Q: How does a binder grip a helical surface where greasy and aromatic side chains lie among charged ones? That is the problem posed by this DUF6973 domain-containing protein from Clostridia.

The target sequence: MFVLNEQELFNQNLIKGLKAIWAGYKADTEDREKYNDSVLHNGNGDAFRHAYWNALMVKYIDYSWAYDWATAHEEGATGQPAIEKEMDLYNNMMGRTLVLGNESKSDEEIADIIQNAVRNGKMKRIVDNKLVPTNSEGEK

The starting nanobody: QVQLQESGGGLVQAGGSLRLSCAASGSISSDAIMGWYRQAPGKQREFVAISLSDYTFYAGSVKGRFTISRDNAKNTVYLQMNSLEPEDTAVYYCNVFDRRKSYWGQGTQVTVSA

A model of the two together, with the target as the first chain:
């Protein structure tokens, strides 16, 4: 599948792009409230942020745009190890999936759904250069 | 309702500088995205620079030459444009995106002569 870069997508629909950027800001803010700094990169907080970002994009925009934007973001990253990209794409997909049927819930309720999935091992993190299930490590 | 007043456009020689200003009236949240977009004749409107909280994001074609800044006390966003090139010629628009609503200014013309 061919993936468009974020700038090209933004110029195609500025309002949807703004919603995607807002969703990213909201996800980063909530991640820092819920998780210790030690797990924000490649840990449980990383999984939460990516999944919640995608869930909010589905809620604010739609599934197709959320998929395209998140994929362009991950494909546009330079110097990122392949395992981190694999983890991020998986967690992005999980967030888009978990929000289906929950789009009318509040942003905070959706955040709780995503955190519960992370806590219950439904997403991926990196330990010793391997993809492993998430858990509750680093929760505040 | 948010209303926007742009200023600072004009004619400038290549290599020169301009500073655009956009003052927003009305109530905007602290999390509002404020930014600049441009449209050259025959082209679609494209983003130039946006400011959200402490974060800034630039189009690749302007990075290193343009600087966005924000004065939250005045609800004003600025675009400092240095090393201008003829390809920067466009109508520049201010946008405020707040609480999922978008507000546009009327635009200000920037013309860069060779």
């Amino acid at each position: 599948m061919f993936v468009l870069n974020e700038q090209e997508l933004f110029n195609q629909n500025l309002i949807k792009g703004l919603k995607a950027i807002w969703a990213g800001y909201k996800a980063d803010t909530e991640d820092r409230e819920k998780y210790n700094d030690s797990v924000l990169h490649n840990g449980n907080g990383d999984a939460f942020r990516h999944a919640y970002w995608n869930a909010l994009m589905v809620k604010y925009i739609d599934y197709s745009w959320a998929y395209d934007w998140a994929t362009a973001h991950e494909e546009g990253a330079t110097g990122q190890p392949a395992i981190e990209k694999e983890m991020d794409l998986y967690n992005n997909m999980m967030g888009r999936t978990l929000v289906l049927g929950n789009e009318s819930k509040s942003d905070e309720e959706i955040a709780d759904i995503i955190q519960n999935a992370v806590r219950n091992g439904k997403m991926k993190r990196i330990v010793d250069n391997k993809l492993v299930p998430t858990n509750s490590e680093g929760e505040k | 309702q948010v209303q926007l007043q742009e200023s600072g456009g004009g004619l400038v020689q290549a290599g020169g500088s301009l500073r655009l200003s956009c003052a927003a009236s009305g109530s905007i949240s602290s999390d509002a995205i404020m930014g600049w977009y441009r449209q050259a004749p025959g082209k679609q409107r494209e983003f130039v620079a946006i400011s959200l909280s402490d974060y800034t994001f630039y189009a690749g074609s302007v990075k290193g030459r343009f600087t966005i800044s924000r004065d939250n006390a005045k609800n004003t966003v600025y675009l400092q444009m240095n090393s201008l090139e003829p390809e920067d010629t466009a109508v520049y628009y201010c946008n405020v995106f707040d609480r999922r609503k978008s507000y546009w200014g009327q635009g200000t013309q920037v013309t860069v002569s060779a």

A: It has to cover nonpolar surface without stranding charges away from water. Every structure and outcome here is computed rather than measured. Numbering runs sequentially along each chain, not by an antibody scheme, and each variant is compared with the reference, the best design so far.

Q: The binder's Phe97, in CDR3, rests against target Leu18 and Lys19. Can a variant with isoleucine in place of Phe97 out-bind the starting design?

A: No, it is predicted to fall far short. No reliable binding pose emerges. The smaller, branched side chain probably cannot fill the space as the flat ring does.

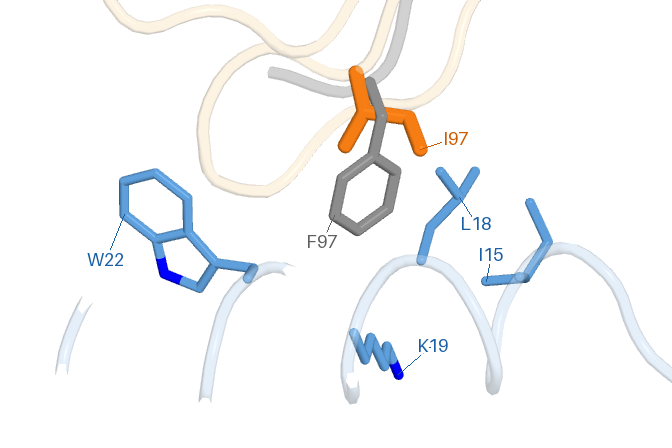
Isoleucine (orange) in place of Phe97 (gray), laid onto the earlier design's pose, with target Ile15, Leu18, Lys19 and Trp22 in blue. The close-ups each come from a single predicted structure, whose polar contacts are dashed; the text goes by what most predictions agree on, which may be fewer bonds.

Q: Ser53 in CDR2 touches target Tyr25. Would histidine in its place disrupt binding?

A: Yes, predicted binding weakens. Histidine keeps that contact and adds a hydrogen bond to the same tyrosine, while binder Phe47 loses contact with target Gln7. The new bond may not repay small shifts elsewhere.

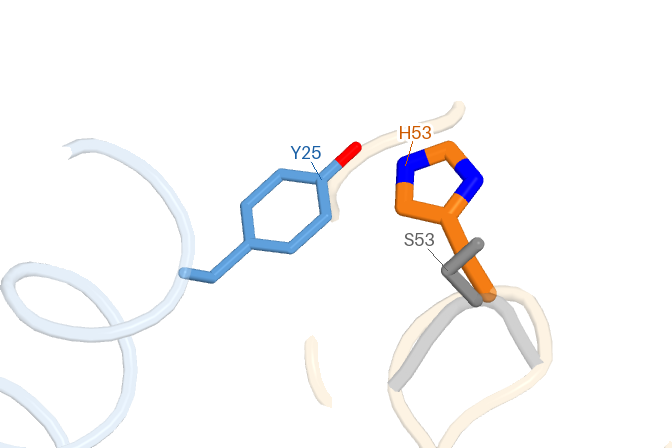
Histidine in place of Ser53, with target Tyr25.

Q: Thr56 in CDR2 has no consistent contact with the target. Would you keep or drop leucine in its place?

A: Keep it; predicted binding improves, and this becomes the reference. Leucine only grazes target Met1, so the contacts don't really explain the gain.

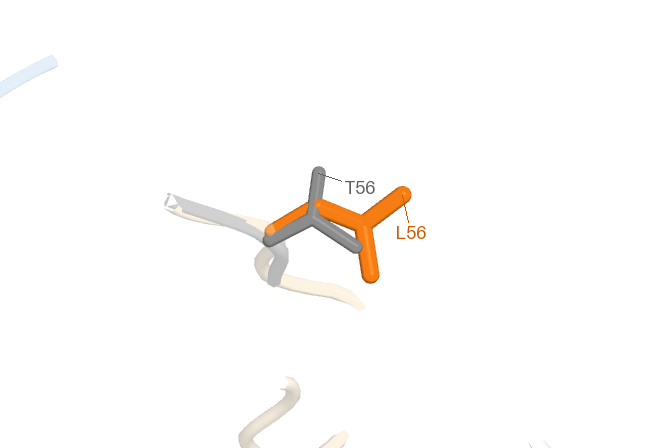
Leucine in place of Thr56, with no target residue near enough to draw.

Q: Ile33 in CDR1 sits against target Leu18, Ile21 and Trp22, while Ala59 in CDR2 brushes target Gln7. Can proline in place of Ile33, with leucine in place of Ala59, beat the reference?

A: No, the pair is predicted to do far worse, with no dependable pose. Proline may distort the loop and spoil its hydrophobic contacts, but either edit could be responsible.

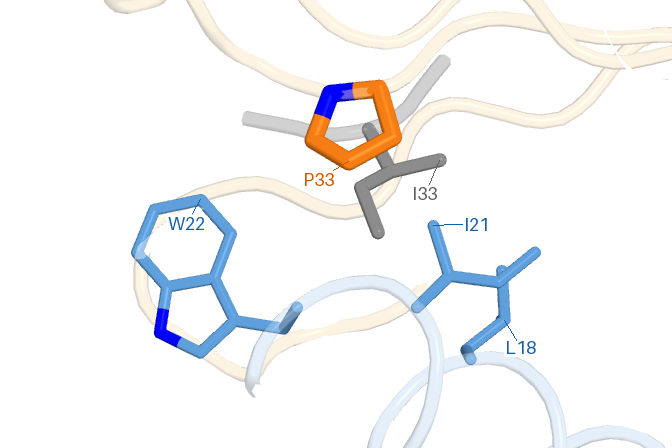
Proline in place of Ile33, with target Leu18, Ile21 and Trp22.

Q: Would glutamate in place of Phe97, the ring against target Leu18 and Lys19, disrupt binding?

A: Yes, severely, in the prediction, and no convincing pose is found. Although glutamate could in principle pair with the lysine, this spot seems to need nonpolar bulk, and burying a carboxylate is costly.

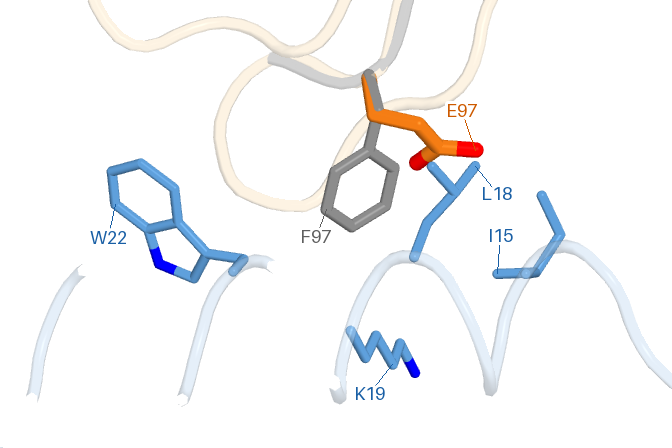
Glutamate in place of Phe97, laid onto the earlier pose, with target Ile15, Leu18, Lys19 and Trp22.

Q: Tyr55 in CDR2 leans on target Tyr25 and hydrogen-bonds to target Asp28. Would you keep histidine in its place, together with leucine in place of Phe97 beside target Leu18 and Lys19?

A: Drop that variant; modelled binding suffers greatly. Leucine retains the ring's partners, but histidine loses the hydrogen bond and hardly reaches target Tyr25. Binder Asp31 also loses its hydrogen bond to that tyrosine, though binder Tyr37 and Ile50 gain contact with target Leu18. A looser hold around the tyrosine may contribute, but neither edit is isolated.

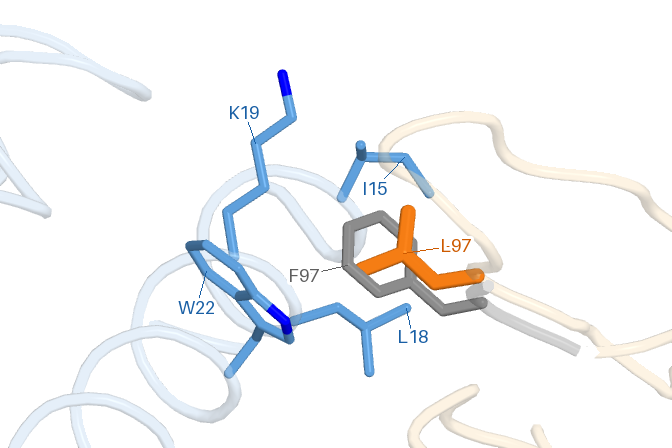
Leucine in place of Phe97, with target Ile15, Leu18, Lys19 and Trp22.

Q: Can arginine in place of Tyr55, again facing target Tyr25 and Asp28, out-bind the reference?

A: Yes, it is predicted to, and it joins Leu56 in the new reference. Arginine lies against both target residues and forms a salt bridge with the aspartate. Its reach and positive charge plausibly suit this acidic spot.

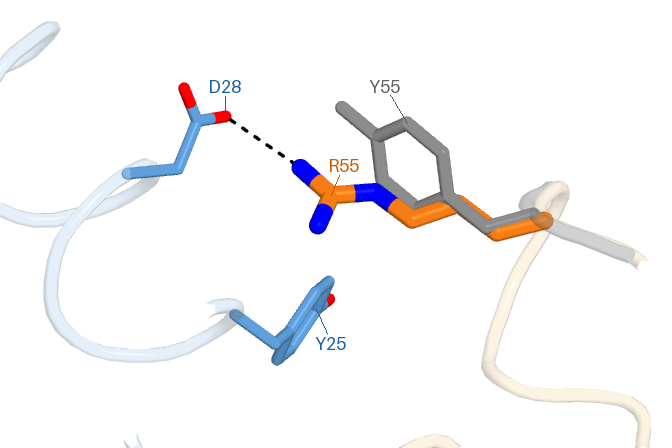
Arginine in place of Tyr55, with target Tyr25 and Asp28.

Q: Would lysine in place of Arg55, which makes that salt bridge, disrupt binding?

A: No, computed binding looks undisturbed, and the reference keeps arginine. Yet lysine makes no lasting target contact, so the bridge alone cannot explain the earlier gain. Positive charge in the vicinity may be enough.

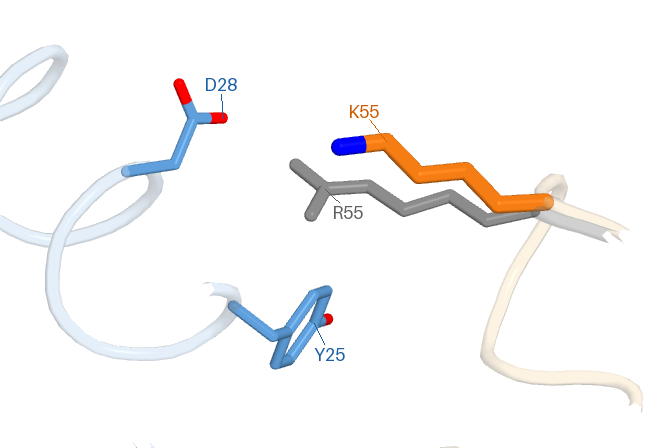
Lysine in place of Arg55, with target Tyr25 and Asp28.

Q: In CDR2, Leu52 touches target Tyr25, and Tyr58 hydrogen-bonds backbone to backbone with target Phe2. Would you keep isoleucine in place of Leu52 plus serine in place of Tyr58?

A: Either way; predicted binding hardly shifts, so the reference stands. Isoleucine meets target Ile21 and Tyr25, while serine touches target Met1 and pairs with the backbone of target Phe2 and Leu4. Binder Leu56 also engages target Met1 and Phe2, and binder Phe97 reaches target Trp22, but binder Arg55 leaves target Tyr25. Backbone bonds need no ring, which may be why serine is tolerated.

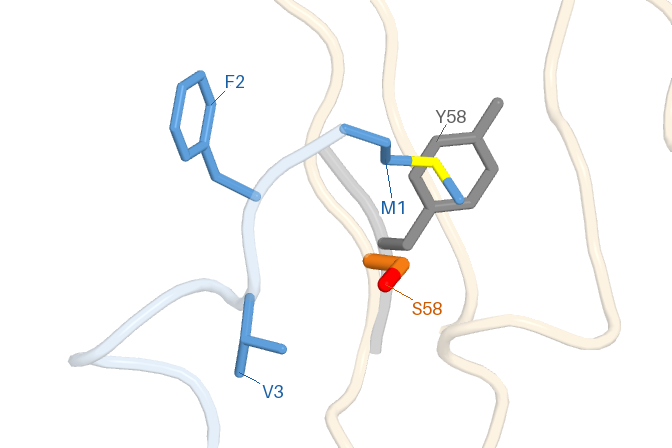
Serine in place of Tyr58, with target Met1, Phe2 and Val3.

Q: Arg55 engages target Tyr25 and Asp28, and Ser102 in CDR3 just reaches target Ile15. Can proline in place of Arg55, with leucine in place of Ser102, outdo the reference?

A: No, it falls far short in the prediction, which yields no trustworthy pose. Proline removes the charge and constrains the backbone, and leucine may crowd its neighbours; their effects can't be separated.

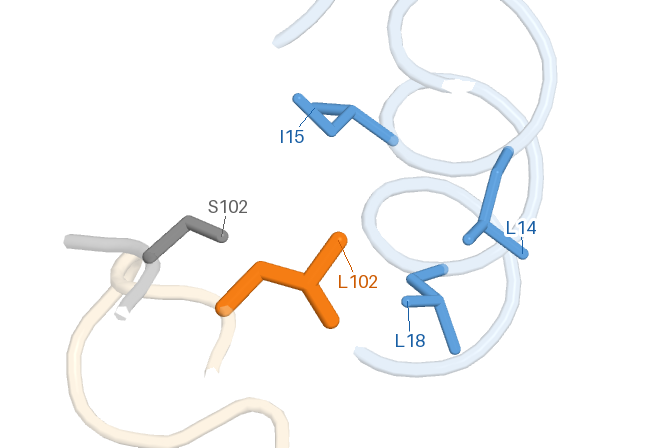
Leucine in place of Ser102, with target Leu14, Ile15 and Leu18.

Q: With Arg55 now in the binder, would glutamate in place of Phe97, still against target Leu18 and Lys19, disrupt binding?

A: Yes, predicted binding is again far worse, with no settled pose. The gain in CDR2 apparently cannot offset trading this ring for a charge.

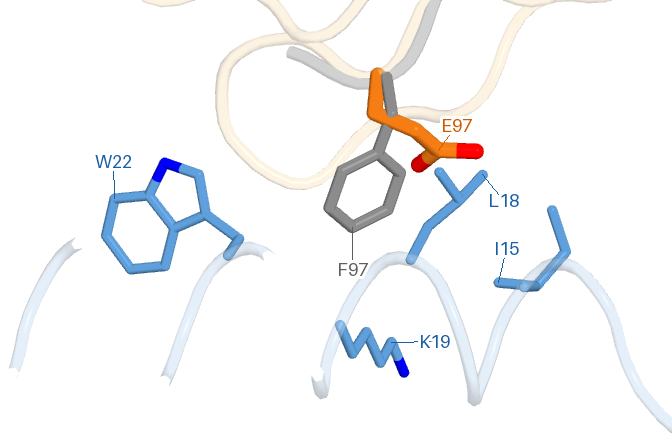
Glutamate in place of Phe97, laid onto the earlier pose, with target Ile15, Leu18, Lys19 and Trp22.

Q: Phe57 in CDR2 skims target Phe2 and Ile21. Arg100 in CDR3 touches target Tyr60 and lies near target Lys59. Would you keep tyrosine in place of Phe57 with methionine in place of Arg100?

A: Keep them; modelled binding improves, and both enter the reference. Tyrosine rests on target Leu4, methionine nestles against target Lys19, Trp22 and Tyr60, and binder Leu52 gains target Ile21. Replacing repulsion between positive charges with nonpolar contact is a plausible reason, though the credit belongs to the pair.

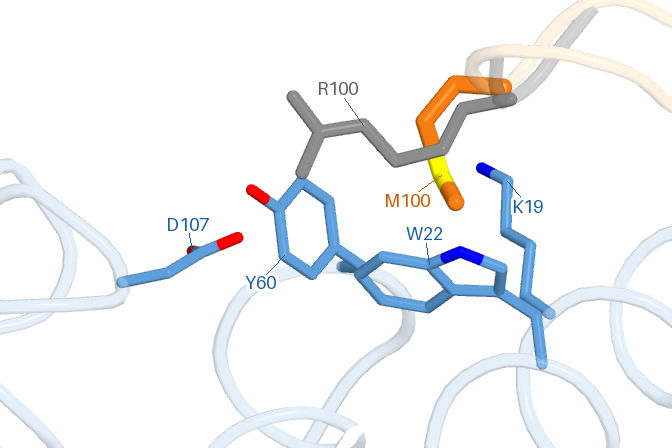
Methionine in place of Arg100, with target Lys19, Trp22, Tyr60 and Asp107.

Q: Can arginine in place of Ser102, which lightly touches target Ile15, out-bind this reference?

A: No, it is expected to bind far worse. Both the arginine and binder Phe97 now press on target Ile15, and binder Tyr57 reaches target Ile21. These added contacts don't explain the loss; perhaps a bulky charge is costly beside this hydrophobic patch.

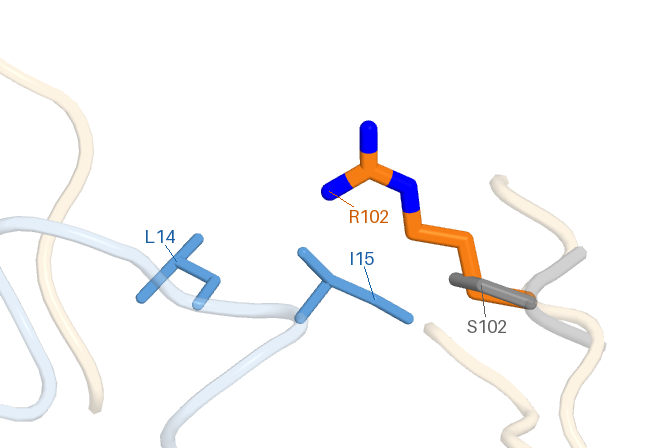
Arginine in place of Ser102, with target Leu14 and Ile15.

Q: Asp31 in CDR1 lies against target Tyr25. Would glutamate in its place disrupt binding?

A: No, predicted binding looks unchanged, and aspartate stays. Glutamate holds that contact and adds a salt bridge to target Lys26. Competition from water may leave the bridge worth little.

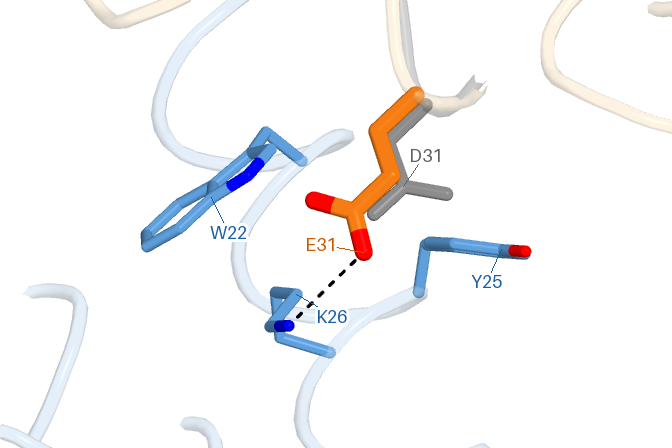
Glutamate in place of Asp31, with target Trp22, Tyr25 and Lys26.

Q: Ala59 grazes target Gln7, and Phe97 covers target Leu18 and Lys19. Would you keep isoleucine in place of Ala59 with tyrosine in place of Phe97?

A: Drop them; computed binding suffers badly. Isoleucine only brushes target Gln7 and Asn11, and tyrosine keeps the old ring's partners. Target Trp22 loses binder Met100 but gains binder Asp31, and binder Ile50 meets target Phe10. The added hydroxyl or the bulk at position 59 could be at fault, and the contacts don't say which.

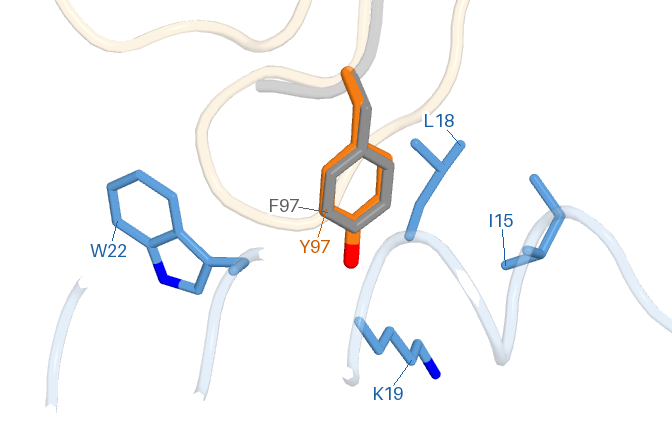
Tyrosine in place of Phe97, with target Ile15, Leu18, Lys19 and Trp22.

Q: Leu52 now lies against target Ile21 and Tyr25. Would glutamate in its place disrupt binding?

A: Yes, binding is predicted to weaken. Glutamate touches the same residues, but binder Ile50 loses target Ile21, and binder Ser53 and Arg55 lose target Tyr25. Binder Asp31, Phe97 and Arg99 gain contact with target Trp22. A charge on this nonpolar surface probably unsettles CDR2.

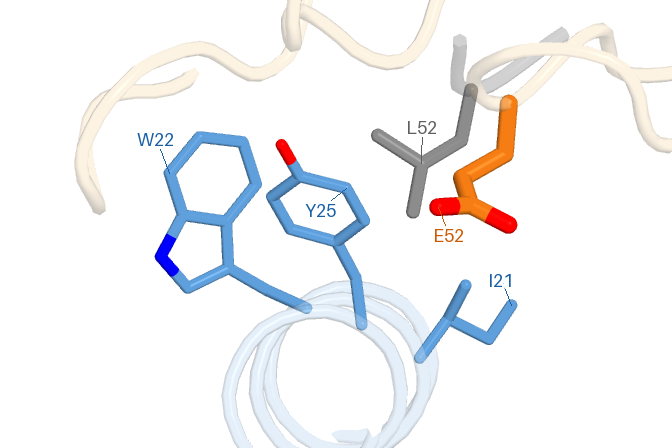
Glutamate in place of Leu52, with target Ile21, Trp22 and Tyr25.

Q: Can glutamate in place of Ser53, next to target Tyr25, beat the reference?

A: No, the prediction is a tie, so serine stays. Glutamate touches and hydrogen-bonds to that tyrosine. Binder Ile50 gains target Phe10, and binder Tyr57 gains target Ile21 as binder Leu52 loses it. Histidine also bonds to the tyrosine from here and fares worse, so such a bond seems to offer little.

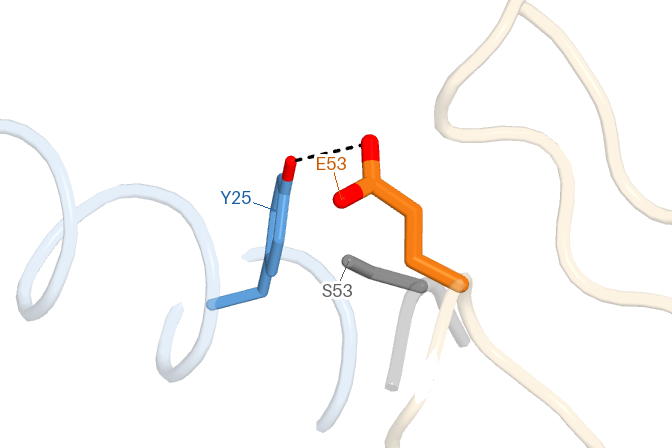
Glutamate in place of Ser53, with target Tyr25.

Q: Which design comes out best overall?

A: The one with arginine in place of Tyr55, leucine in place of Thr56, tyrosine in place of Phe57 and methionine in place of Arg100. It is predicted to bind far better than the start, with a confidently modelled interface.

Its sequence: QVQLQESGGGLVQAGGSLRLSCAASGSISSDAIMGWYRQAPGKQREFVAISLSDRLYYAGSVKGRFTISRDNAKNTVYLQMNSLEPEDTAVYYCNVFDRMKSYWGQGTQVTVSA

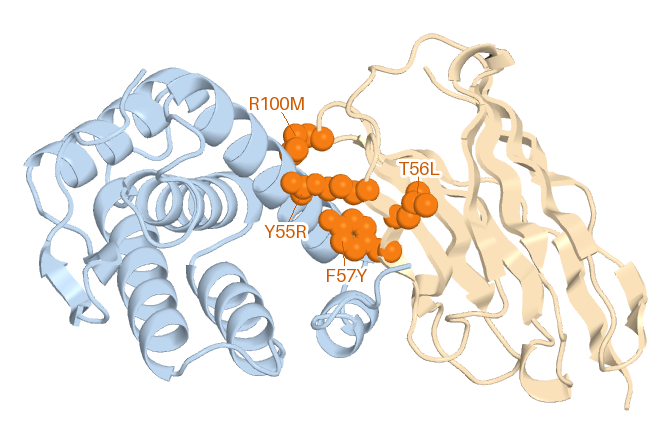
The whole final complex, with the target pale blue, the binder pale orange and the side chains that differ from the start as orange spheres.

Q: What does this target want from a binder?

A: The predictions favor broad nonpolar cover of its helical face. Binder Ile33, Ile50, Leu52 and Phe97 spread over target Leu18, Ile21, Trp22 and Tyr25, while framework Tyr37, Arg45, Phe47 and Trp104 cover target Phe10 and Leu14. The backbone at binder position 58 pairs with the target's N-terminal segment.

On the binder, they favor phenylalanine at 97, a positive side chain at 55, leucine at 56 and, as a pair, tyrosine at 57 with methionine at 100. They disfavor glutamate at 52 or 97, isoleucine at 97, histidine at 53 and arginine at 102. Proline at 33 or 55 and larger side chains at 59 are suspect, though seen only alongside other edits. An extra hydrogen bond or salt bridge does not by itself promise better predicted binding.